# Tuning an antibody Fv against an MpsC domain

The surface this antibody covers is largely helical. One stretch of the target offers a small alanine among polar and charged side chains, while another mixes acidic residues with two isoleucines, a phenylalanine and a lysine. The target is the Na+-translocating membrane potential-generating system MpsC domain-containing protein from the Terrabacteria group, possibly just one domain of it.

Target sequence: MKRTKGEIEAEISKAITQWEKDFLGRGSLSVKSDILRDMVIISLQGILTPAEYRVCSTNEGLLNIKRTRSELVESGEQDLNEIIFKITGIKVMSFHSDLSTVTGERIIVFKLEDNLEKHI

Starting Fv: VH: QVQLQQSGPRLVRPSQTLSLTCAISGDSISHALNEWSWIRQSPSRGLEWLGRTDFLPSGTNDYAVSVKSRITVNPDTSRNQFTLQLNSVTPEDTALYYCARTRFLGGGGGRGPFQYWGQGTLVTVSS VL: QSALTQPASVSGSPGQSITISCTGTSSDIGGYDSVNWYQQHPDKAPKVLLYEVSKRPSGVSSRFSGSKSGNTASLTISGLQAEDQADYHCSSSADNNISVFGGGTKLTVL

The two are predicted to dock like this:
Amino acid sequence: MKRTKGEIEAEISKAITQWEKDFLGRGSLSVKSDILRDMVIISLQGILTPAEYRVCSTNEGLLNIKRTRSELVESGEQDLNEIIFKITGIKVMSFHSDLSTVTGERIIVFKLEDNLEKHI
Amino acid sequence: QVQLQQSGPRLVRPSQTLSLTCAISGDSISHALNEWSWIRQSPSRGLEWLGRTDFLPSGTNDYAVSVKSRITVNPDTSRNQFTLQLNSVTPEDTALYYCARTRFLGGGGGRGPFQYWGQGTLVTVSS
Amino acid sequence: QSALTQPASVSGSPGQSITISCTGTSSDIGGYDSVNWYQQHPDKAPKVLLYEVSKRPSGVSSRFSGSKSGNTASLTISGLQAEDQADYHCSSSADNNISVFGGGTKLTVL
Repeated sequence: MKRTKGEIEAEISKAITQWEKDFLGRGSLSVKSDILRDMVIISLQGILTPAEYRVCSTNEGLLNIKRTRSELVESGEQDLNEIIFKITGIKVMSFHSDLSTVTGERIIVFKLEDNLEKHI
Repeated sequence: QVQLQQSGPRLVRPSQTLSLTCAISGDSISHALNEWSWIRQSPSRGLEWLGRTDFLPSGTNDYAVSVKSRITVNPDTSRNQFTLQLNSVTPEDTALYYCARTRFLGGGGGRGPFQYWGQGTLVTVSS
Repeated sequence: QSALTQPASVSGSPGQSITISCTGTSSDIGGYDSVNWYQQHPDKAPKVLLYEVSKRPSGVSSRFSGSKSGNTASLTISGLQAEDQADYHCSSSADNNISVFGGGTKLTVL
């Protein structure tokens, strides 16, 4: 039986959560995944520690935290792209990510080589 | 470093169930790209892949046709281990059993190599 | 029946090159680039020599090389050394998400 959109999204969220624990040493407070046409959109919330929030109180500290967190996620990009490919069956064409130091949220967008919704 | 440690009985009587456990350290059984297999080796058959699992919620285990009706692989994420159950064994199931890890590699939709292996468990099936 | 065919044995003298074949079908070697080679010394688990036809893991000598043509994969060992004496196994992905091994090749270094 084919998986529903929601089942695929939940599977992606579970895999990303485990990747965070394995690769970064701790998970975010929540991971939400949404499929939209040829994109998989991931929201990771609660990724900054209280110490990191205190560092963000200055402009220089904010930029340093944003840079460091982005480099950590981007260093794992190949793993993340493979995870999306394994779960969806569609190769990732491009990877996009950014962190908000105001909300402690990271958004990741995987652009796929084909429209995932037409295969559901 | 990744290590796979096997345990289980070395002698099983015909018609019984062969059960083995593979405990993992230095890696996570629940990592989405990790795939976990049982492989056996005998002088007459060489290496024989038996089955594979991963721990994705949608995952269906893949099993070799020769054992598909008799084999089950059971994960235990709380103990970071997985098991083999092979029902209704006969003397032809006598072999050296290995657990092994591979990783999904996206090129061509195939699998990576079996990079990490357990120490092996020689299981004899006889009365 | 075993999915992949390897010669039962091969031999060579130190310094020579030898090639071990692994033949399957379009449903395995012919259709997949996930062709792997393993070296196995007595009483030890197999160790990866090559993956994805020709890629070497870190720490594996460049004397080991691989190729594939149609349904046949080949492992070539150049500059044979005494410690190369071992069993060699090929494996491949196959249709229906299964994995298959060759029957194994015993290499004797003369």

Every structure and every change in binding described here comes from computer prediction, with nothing measured at the bench. Residues are numbered sequentially along each chain, not by an antibody scheme.

In the starting model, the heavy chain makes the contacts. Its E35 and D54 form salt bridges with target K86, while its A32, L33, L56 and F104 also gather around that lysine. Heavy-chain H31 and R103 engage target D79, and CDR-H2 lies against target E11. Each variant is built on, and compared with, the best design so far, which we call the template.

## Heavy-chain S30H

Heavy-chain S30, in CDR-H1, rests against target Q18. Replacing it with histidine brings a predicted gain, and this variant becomes the template.

H30 meets the same glutamine. Elsewhere, heavy-chain H31 now touches target I83 and heavy-chain E35 packs against target K86, while heavy-chain L56 leaves target I87. The imidazole ring probably offers the glutamine a broader surface than serine can, and may help seat the loop.

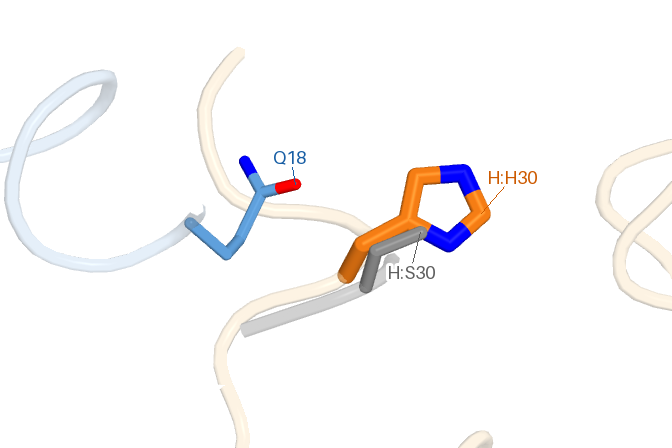
Heavy-chain S30H beside target Q18, with the old side chain in gray, the new one in orange and the target in blue. The close-ups each come from a single predicted structure, whose polar contacts are dashed; the text counts only contacts that most of the models share.

## Heavy-chain D54E

In CDR-H2, D54 forms a salt bridge with target K86, and glutamate keeps its charge while adding one methylene. The variant is predicted to bind far worse.

The antibody can no longer be placed reliably on the target. Since the charge is unchanged, geometry is the likely problem: the longer side chain may not fit the crowded surroundings of the lysine.

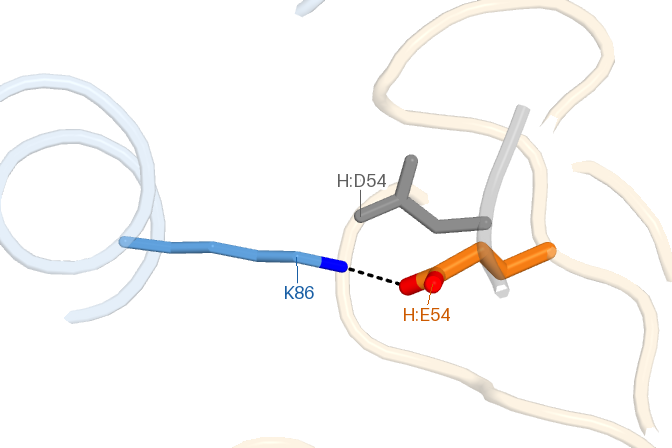
Heavy-chain D54E, shown with target K86.

## Heavy-chain P57E and R103T

This variant changes both P57 in CDR-H2, which lies against target E11, and R103 in CDR-H3, which pairs with target D79. It ranks lower than the template.

The antibody adopts a different pose, in which its E57 hydrogen-bonds to target S13 and its T103 has no consistent partner. Placing an acid beside another acid and removing a salt bridge could each disfavor the original arrangement, but their effects cannot be separated here.

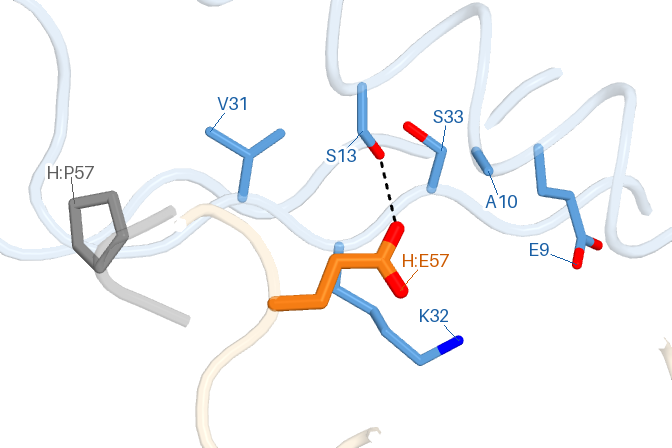
Heavy-chain P57E, with the old binder overlaid on the new pose and target E9, A10, S13, V31, K32 and S33 drawn.

## Heavy-chain S58Y

The small CDR-H2 residue S58 hydrogen-bonds to target E11. Tyrosine at this position produces a large predicted loss.

No dependable pose emerges, so there are no new contacts to interpret. Tyrosine still has a hydroxyl, but carries it at the far end of a rigid ring, and that bulk may be more than this part of the interface can accommodate.

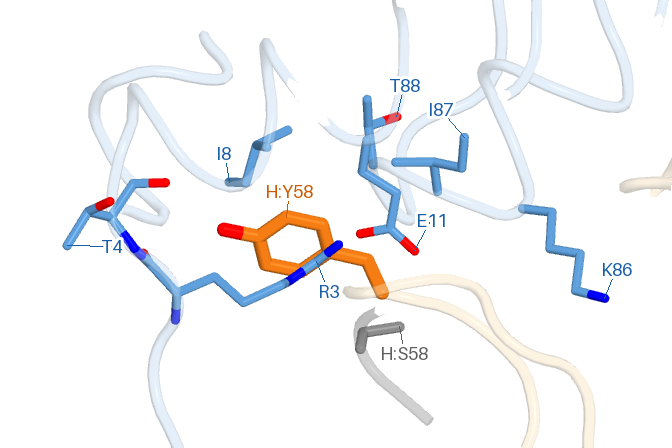
Heavy-chain S58Y laid onto the earlier design's pose, among target R3, T4, I8, E11, K86, I87 and T88.

## Heavy-chain P57Y and light-chain D95S

Here heavy-chain P57, which contacts target E11, becomes tyrosine, and light-chain D95, a CDR-L3 residue with no regular target contact, becomes serine. The pair underperforms in silico.

Neither new side chain settles against the target. Heavy-chain F55 picks up target K14 and Q18, including a backbone hydrogen bond to the lysine, but heavy-chain H31 loses target D22, D79 and I83. This looks like a poor trade of CDR-H1 contacts for CDR-H2 contacts, though either mutation could contribute.

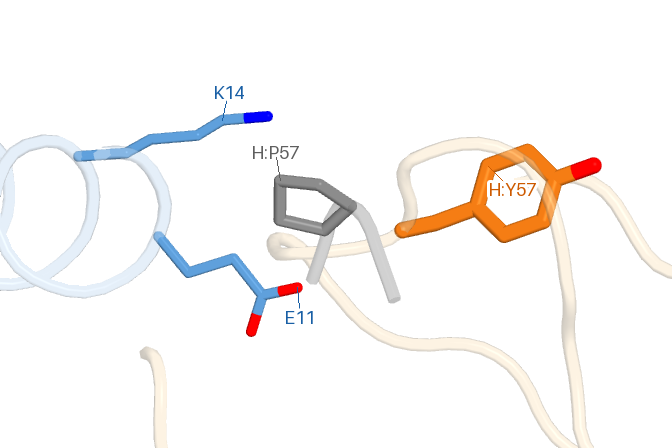
Heavy-chain P57Y, shown with target E11 and K14.

## Heavy-chain L56F

L56 in CDR-H2 packs against target E11 and K86, and phenylalanine keeps it hydrophobic while making it larger and flatter. This variant ranks far lower.

F56 reaches target E11, K14, A15 and I87, but no longer K86. Meanwhile, heavy-chain H31 again loses its hydrogen bond to target D79 and its packing on target D22 and I83. The ring seems to find room at the expense of the neighboring loop, so a side chain that touches more of the target need not improve the whole interface.

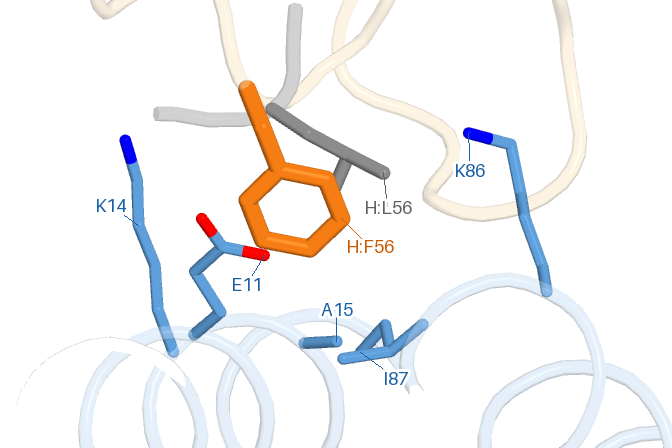
Heavy-chain L56F among target E11, K14, A15, K86 and I87.

## Heavy-chain L33S

L33 in CDR-H1 lies across target D79, E82, I83 and K86. With serine in its place, the antibody is predicted to bind much worse.

The modelling gives no trustworthy placement for this variant. Leucine can cover both the isoleucine and the aliphatic stems of the charged residues, and a short, polar serine probably leaves that patch unfilled.

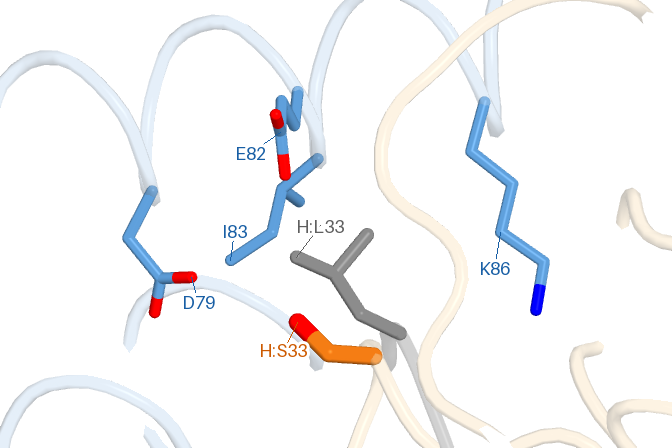
Heavy-chain L33S laid onto the earlier design's pose, with target D79, E82, I83 and K86.

## Heavy-chain G107D

G107 belongs to the glycine run in CDR-H3 and only grazes target F85 and K91. Mutating it to aspartate gives a large predicted loss.

The pose changes, leaving D107 in marginal contact with target K32. The original contacts are too slight to explain this. Perhaps the loop needs the backbone freedom of glycine, or the new charge is unwelcome near the target's acidic residues.

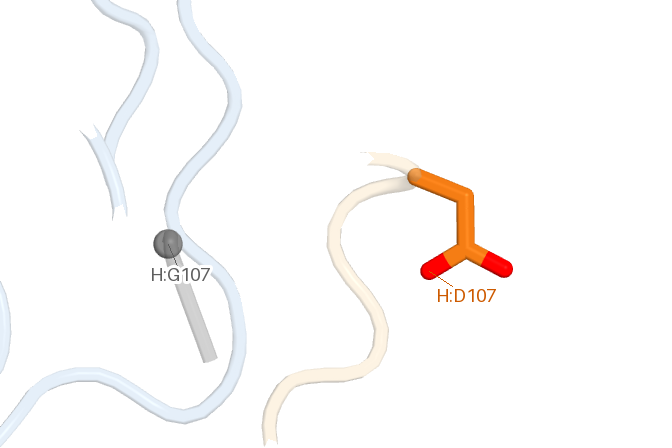
Heavy-chain G107D, with the old binder overlaid on the new pose and no target residue near enough to draw.

## Heavy-chain D27K and P57F

D27 in CDR-H1 has no persistent contact with the target, while P57 sits against target E11. With lysine at the first position and phenylalanine at the second, the variant outperforms the template in silico. Both mutations are carried forward alongside S30H.

K27 finds no regular partner either, whereas F57 keeps target E11 and adds I87. Heavy-chain L56 moves from target E11 and K86 to K14, where it packs and makes a backbone hydrogen bond. Heavy-chain A32 gains packing on target A15, and heavy-chain S58 gives up a hydrogen bond to target E11, which is apparently dispensable.

A nonpolar ring against isoleucine is an attractive explanation, and the hydroxyl of the earlier tyrosine may have hindered the same fit. However, the charge reversal at heavy-chain position 27 could also help at longer range, so the credit belongs to the pair.

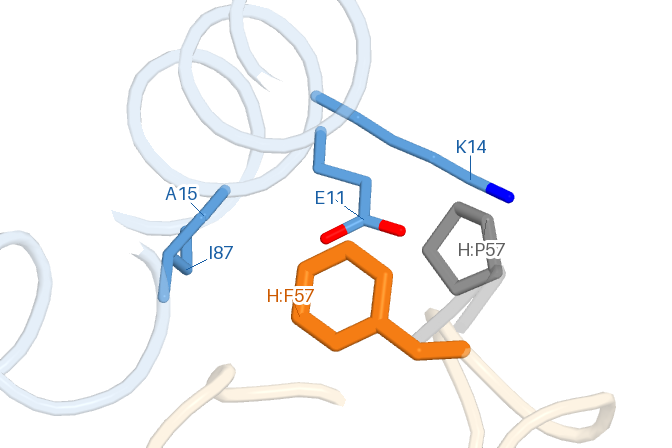
Heavy-chain P57F among target E11, K14, A15 and I87.

## Heavy-chain L56V and G107A

In the new template, heavy-chain L56 contacts target K14, A15 and Q18, and heavy-chain G107 just brushes target E82. Shortening the first to valine while adding a methyl group to the second ranks far lower.

V56 retains target K14, including the backbone hydrogen bond, and A15, but falls short of Q18. Heavy-chain A107 makes no lasting contact. Although heavy-chain F57 gains target K86, the backbone of heavy-chain G106 loses its hydrogen bond to target E82. Reduced reach in CDR-H2, a stiffer CDR-H3, or both may be responsible.

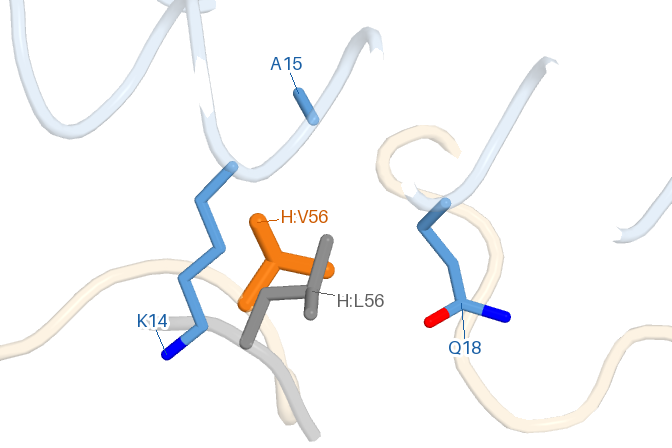
Heavy-chain L56V beside target K14, A15 and Q18.

## Heavy-chain G106V

G106 in CDR-H3 uses its backbone to hydrogen-bond with target E82. The valine variant underperforms by a wide margin in silico.

V106 packs against target E82 and F85, but the hydrogen bond is gone. A beta-branched residue restricts the backbone, and it plausibly prevents the conformation that makes this bond. The added hydrophobic contact does not appear to compensate.

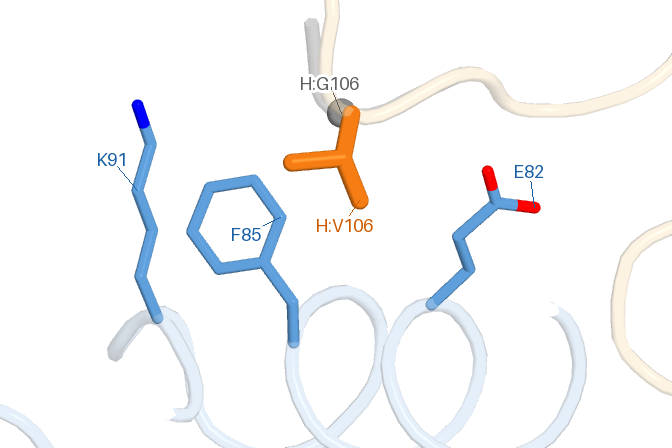
Heavy-chain G106V, shown with target E82, F85 and K91.

## Heavy-chain R103Y and F104H

These CDR-H3 neighbors do different jobs: R103 forms a salt bridge with target D79, and F104 leans on target F85 and K86. Changing them to tyrosine and histidine leads to a steep predicted loss.

The resulting pose is too uncertain to read. One mutation removes a complementary charge and the other substitutes a smaller, more polar ring at a hydrophobic contact, so either could loosen the loop's hold.

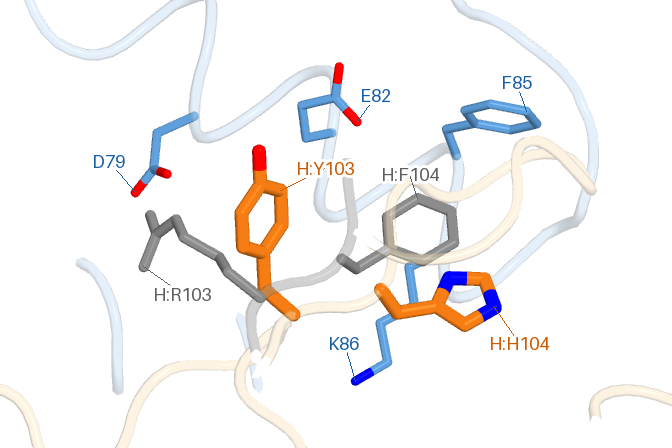
Heavy-chain R103Y and F104H laid onto the earlier design's pose, with target D79, E82, F85 and K86.

## Heavy-chain L105W

L105 in CDR-H3 makes only glancing contact with target E82. With tryptophan there, the variant ranks about level with the template, which keeps its leucine.

W105 skims the same glutamate, and heavy-chain E35 loses its packing against target K86. This side chain probably points mostly away from the interface, where extra bulk neither helps nor hurts much.

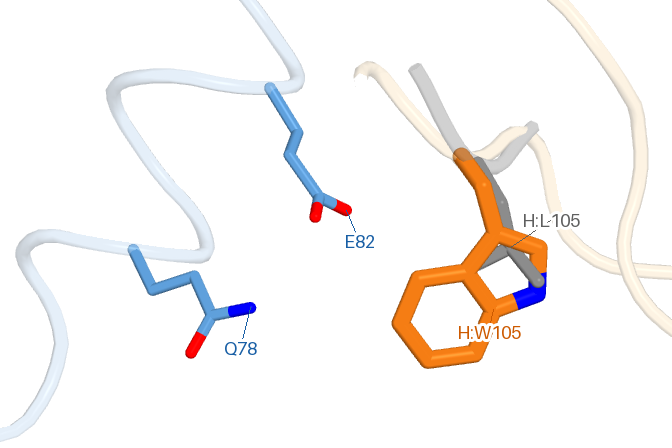
Heavy-chain L105W, shown with target Q78 and E82.

## Heavy-chain H30S

This mutation returns H30, which lies against target Q18, to the original serine while retaining heavy-chain K27 and F57. The variant is predicted to bind far worse.

Serine still touches the glutamine, but heavy-chain H31 loses target D79 and I83, and heavy-chain G106 loses its bond to target E82. New packing of heavy-chain F57 on target K86 and a salt bridge from heavy-chain R103 to target E82 do not make up the difference. Histidine is thus preferred in two backgrounds, probably because it helps position the neighboring H31.

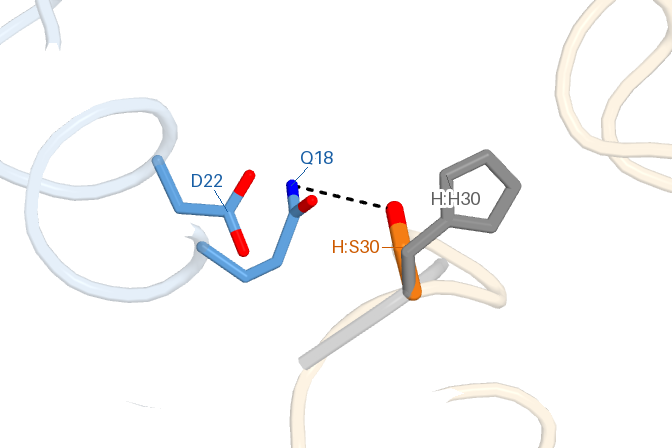
Heavy-chain H30S beside target Q18 and D22.

## Heavy-chain H31K and D54Q

Heavy-chain H31 hydrogen-bonds to target D79 and packs against I83, while heavy-chain D54 now has only a faint contact with target K86. Replacing them with lysine and glutamine ranks much lower.

No convincing complex is predicted. Lysine could in principle pair with the target aspartate, but it lacks the compact ring of histidine, and glutamine both lengthens and neutralizes heavy-chain position 54. Either change might be the costly one.

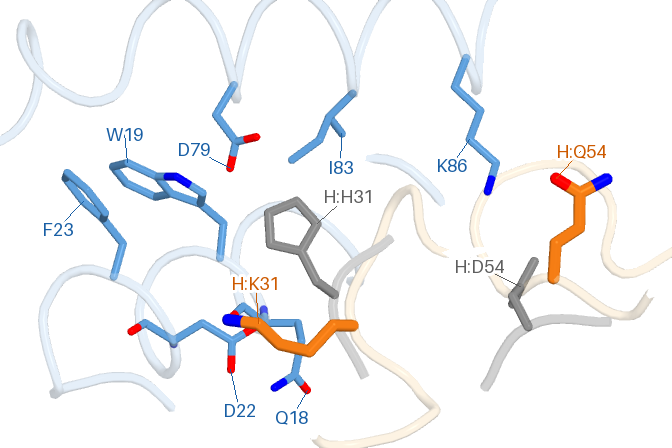
Heavy-chain H31K and D54Q laid onto the earlier design's pose, with target Q18, W19, D22, F23, D79, I83 and K86.

## Heavy-chain H30D and F57Y

Heavy-chain H30, against target Q18, becomes aspartate, and heavy-chain F57, against target E11 and I87, becomes tyrosine. Together they bring a large predicted loss.

The antibody's position is uncertain, so only chemistry can suggest why. Aspartate removes a ring and adds negative charge in the neighborhood of target D22, while tyrosine brings a hydroxyl to a partly nonpolar contact. This variant cannot distinguish the two effects.

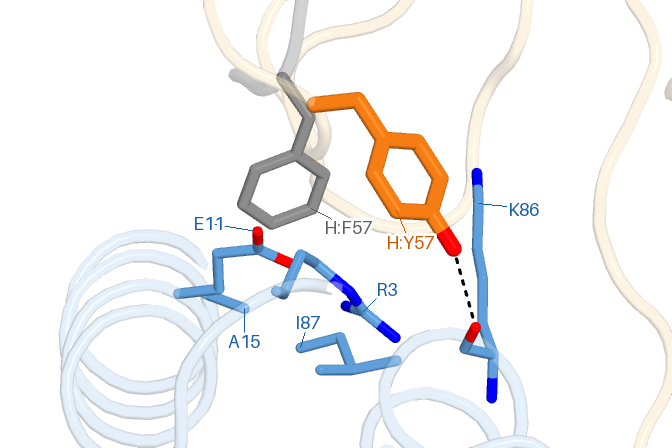
Heavy-chain F57Y among target R3, E11, A15, K86 and I87.

## Heavy-chain D27K, S30H and P57F together

The best design overall carries these three heavy-chain mutations and an unchanged light chain. It ranks far higher than the starting Fv, and its interface is predicted with moderate confidence.

Final Fv: VH: QVQLQQSGPRLVRPSQTLSLTCAISGKSIHHALNEWSWIRQSPSRGLEWLGRTDFLFSGTNDYAVSVKSRITVNPDTSRNQFTLQLNSVTPEDTALYYCARTRFLGGGGGRGPFQYWGQGTLVTVSS VL: QSALTQPASVSGSPGQSITISCTGTSSDIGGYDSVNWYQQHPDKAPKVLLYEVSKRPSGVSSRFSGSKSGNTASLTISGLQAEDQADYHCSSSADNNISVFGGGTKLTVL

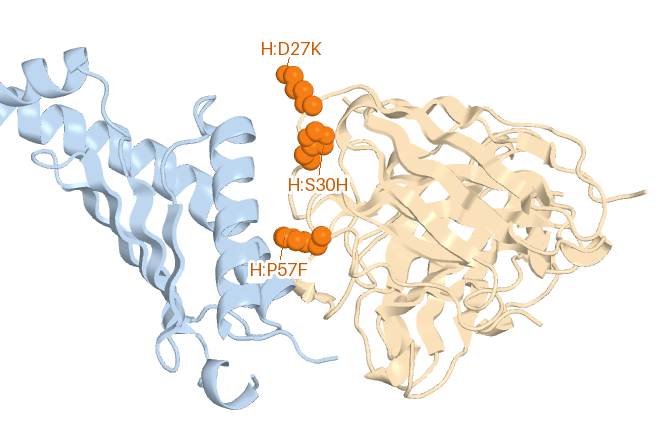
The whole final complex, with the target in pale blue, the binder in pale orange and the side chains that differ from the start as orange spheres.

## What the target wants from a binder

The predictions favor a binder that surrounds target K86 with both charge and nonpolar packing. Heavy-chain E35 supplies the salt bridge and A32 a backbone hydrogen bond, while the hydrophobic heavy-chain L33 and F104 cover the lysine along with target I83 and F85, respectively. Nearby, target D79 is met by a hydrogen-bonding ring at heavy-chain H31 and a positive charge at heavy-chain R103.

Across the rest of the site, the favored heavy-chain residues are histidine at 30, against target Q18, and leucine at 56, along target K14, A15 and Q18. Phenylalanine at heavy-chain 57 spans target E11 and I87, although its benefit is seen only together with heavy-chain K27. In CDR-H3, glycine is preferred at 106, whose backbone bonds to target E82, and at 107, while heavy-chain 105 tolerates tryptophan without a predicted gain.

On the heavy chain, the predictions argue against a small polar residue at 33, a longer side chain at 54, aromatic bulk at 56 or 58, and side chains at 106 or 107. They also disfavor new contacts gained at the cost of the hydrogen bonds from heavy-chain H31 to target D79 and from heavy-chain G106 to target E82.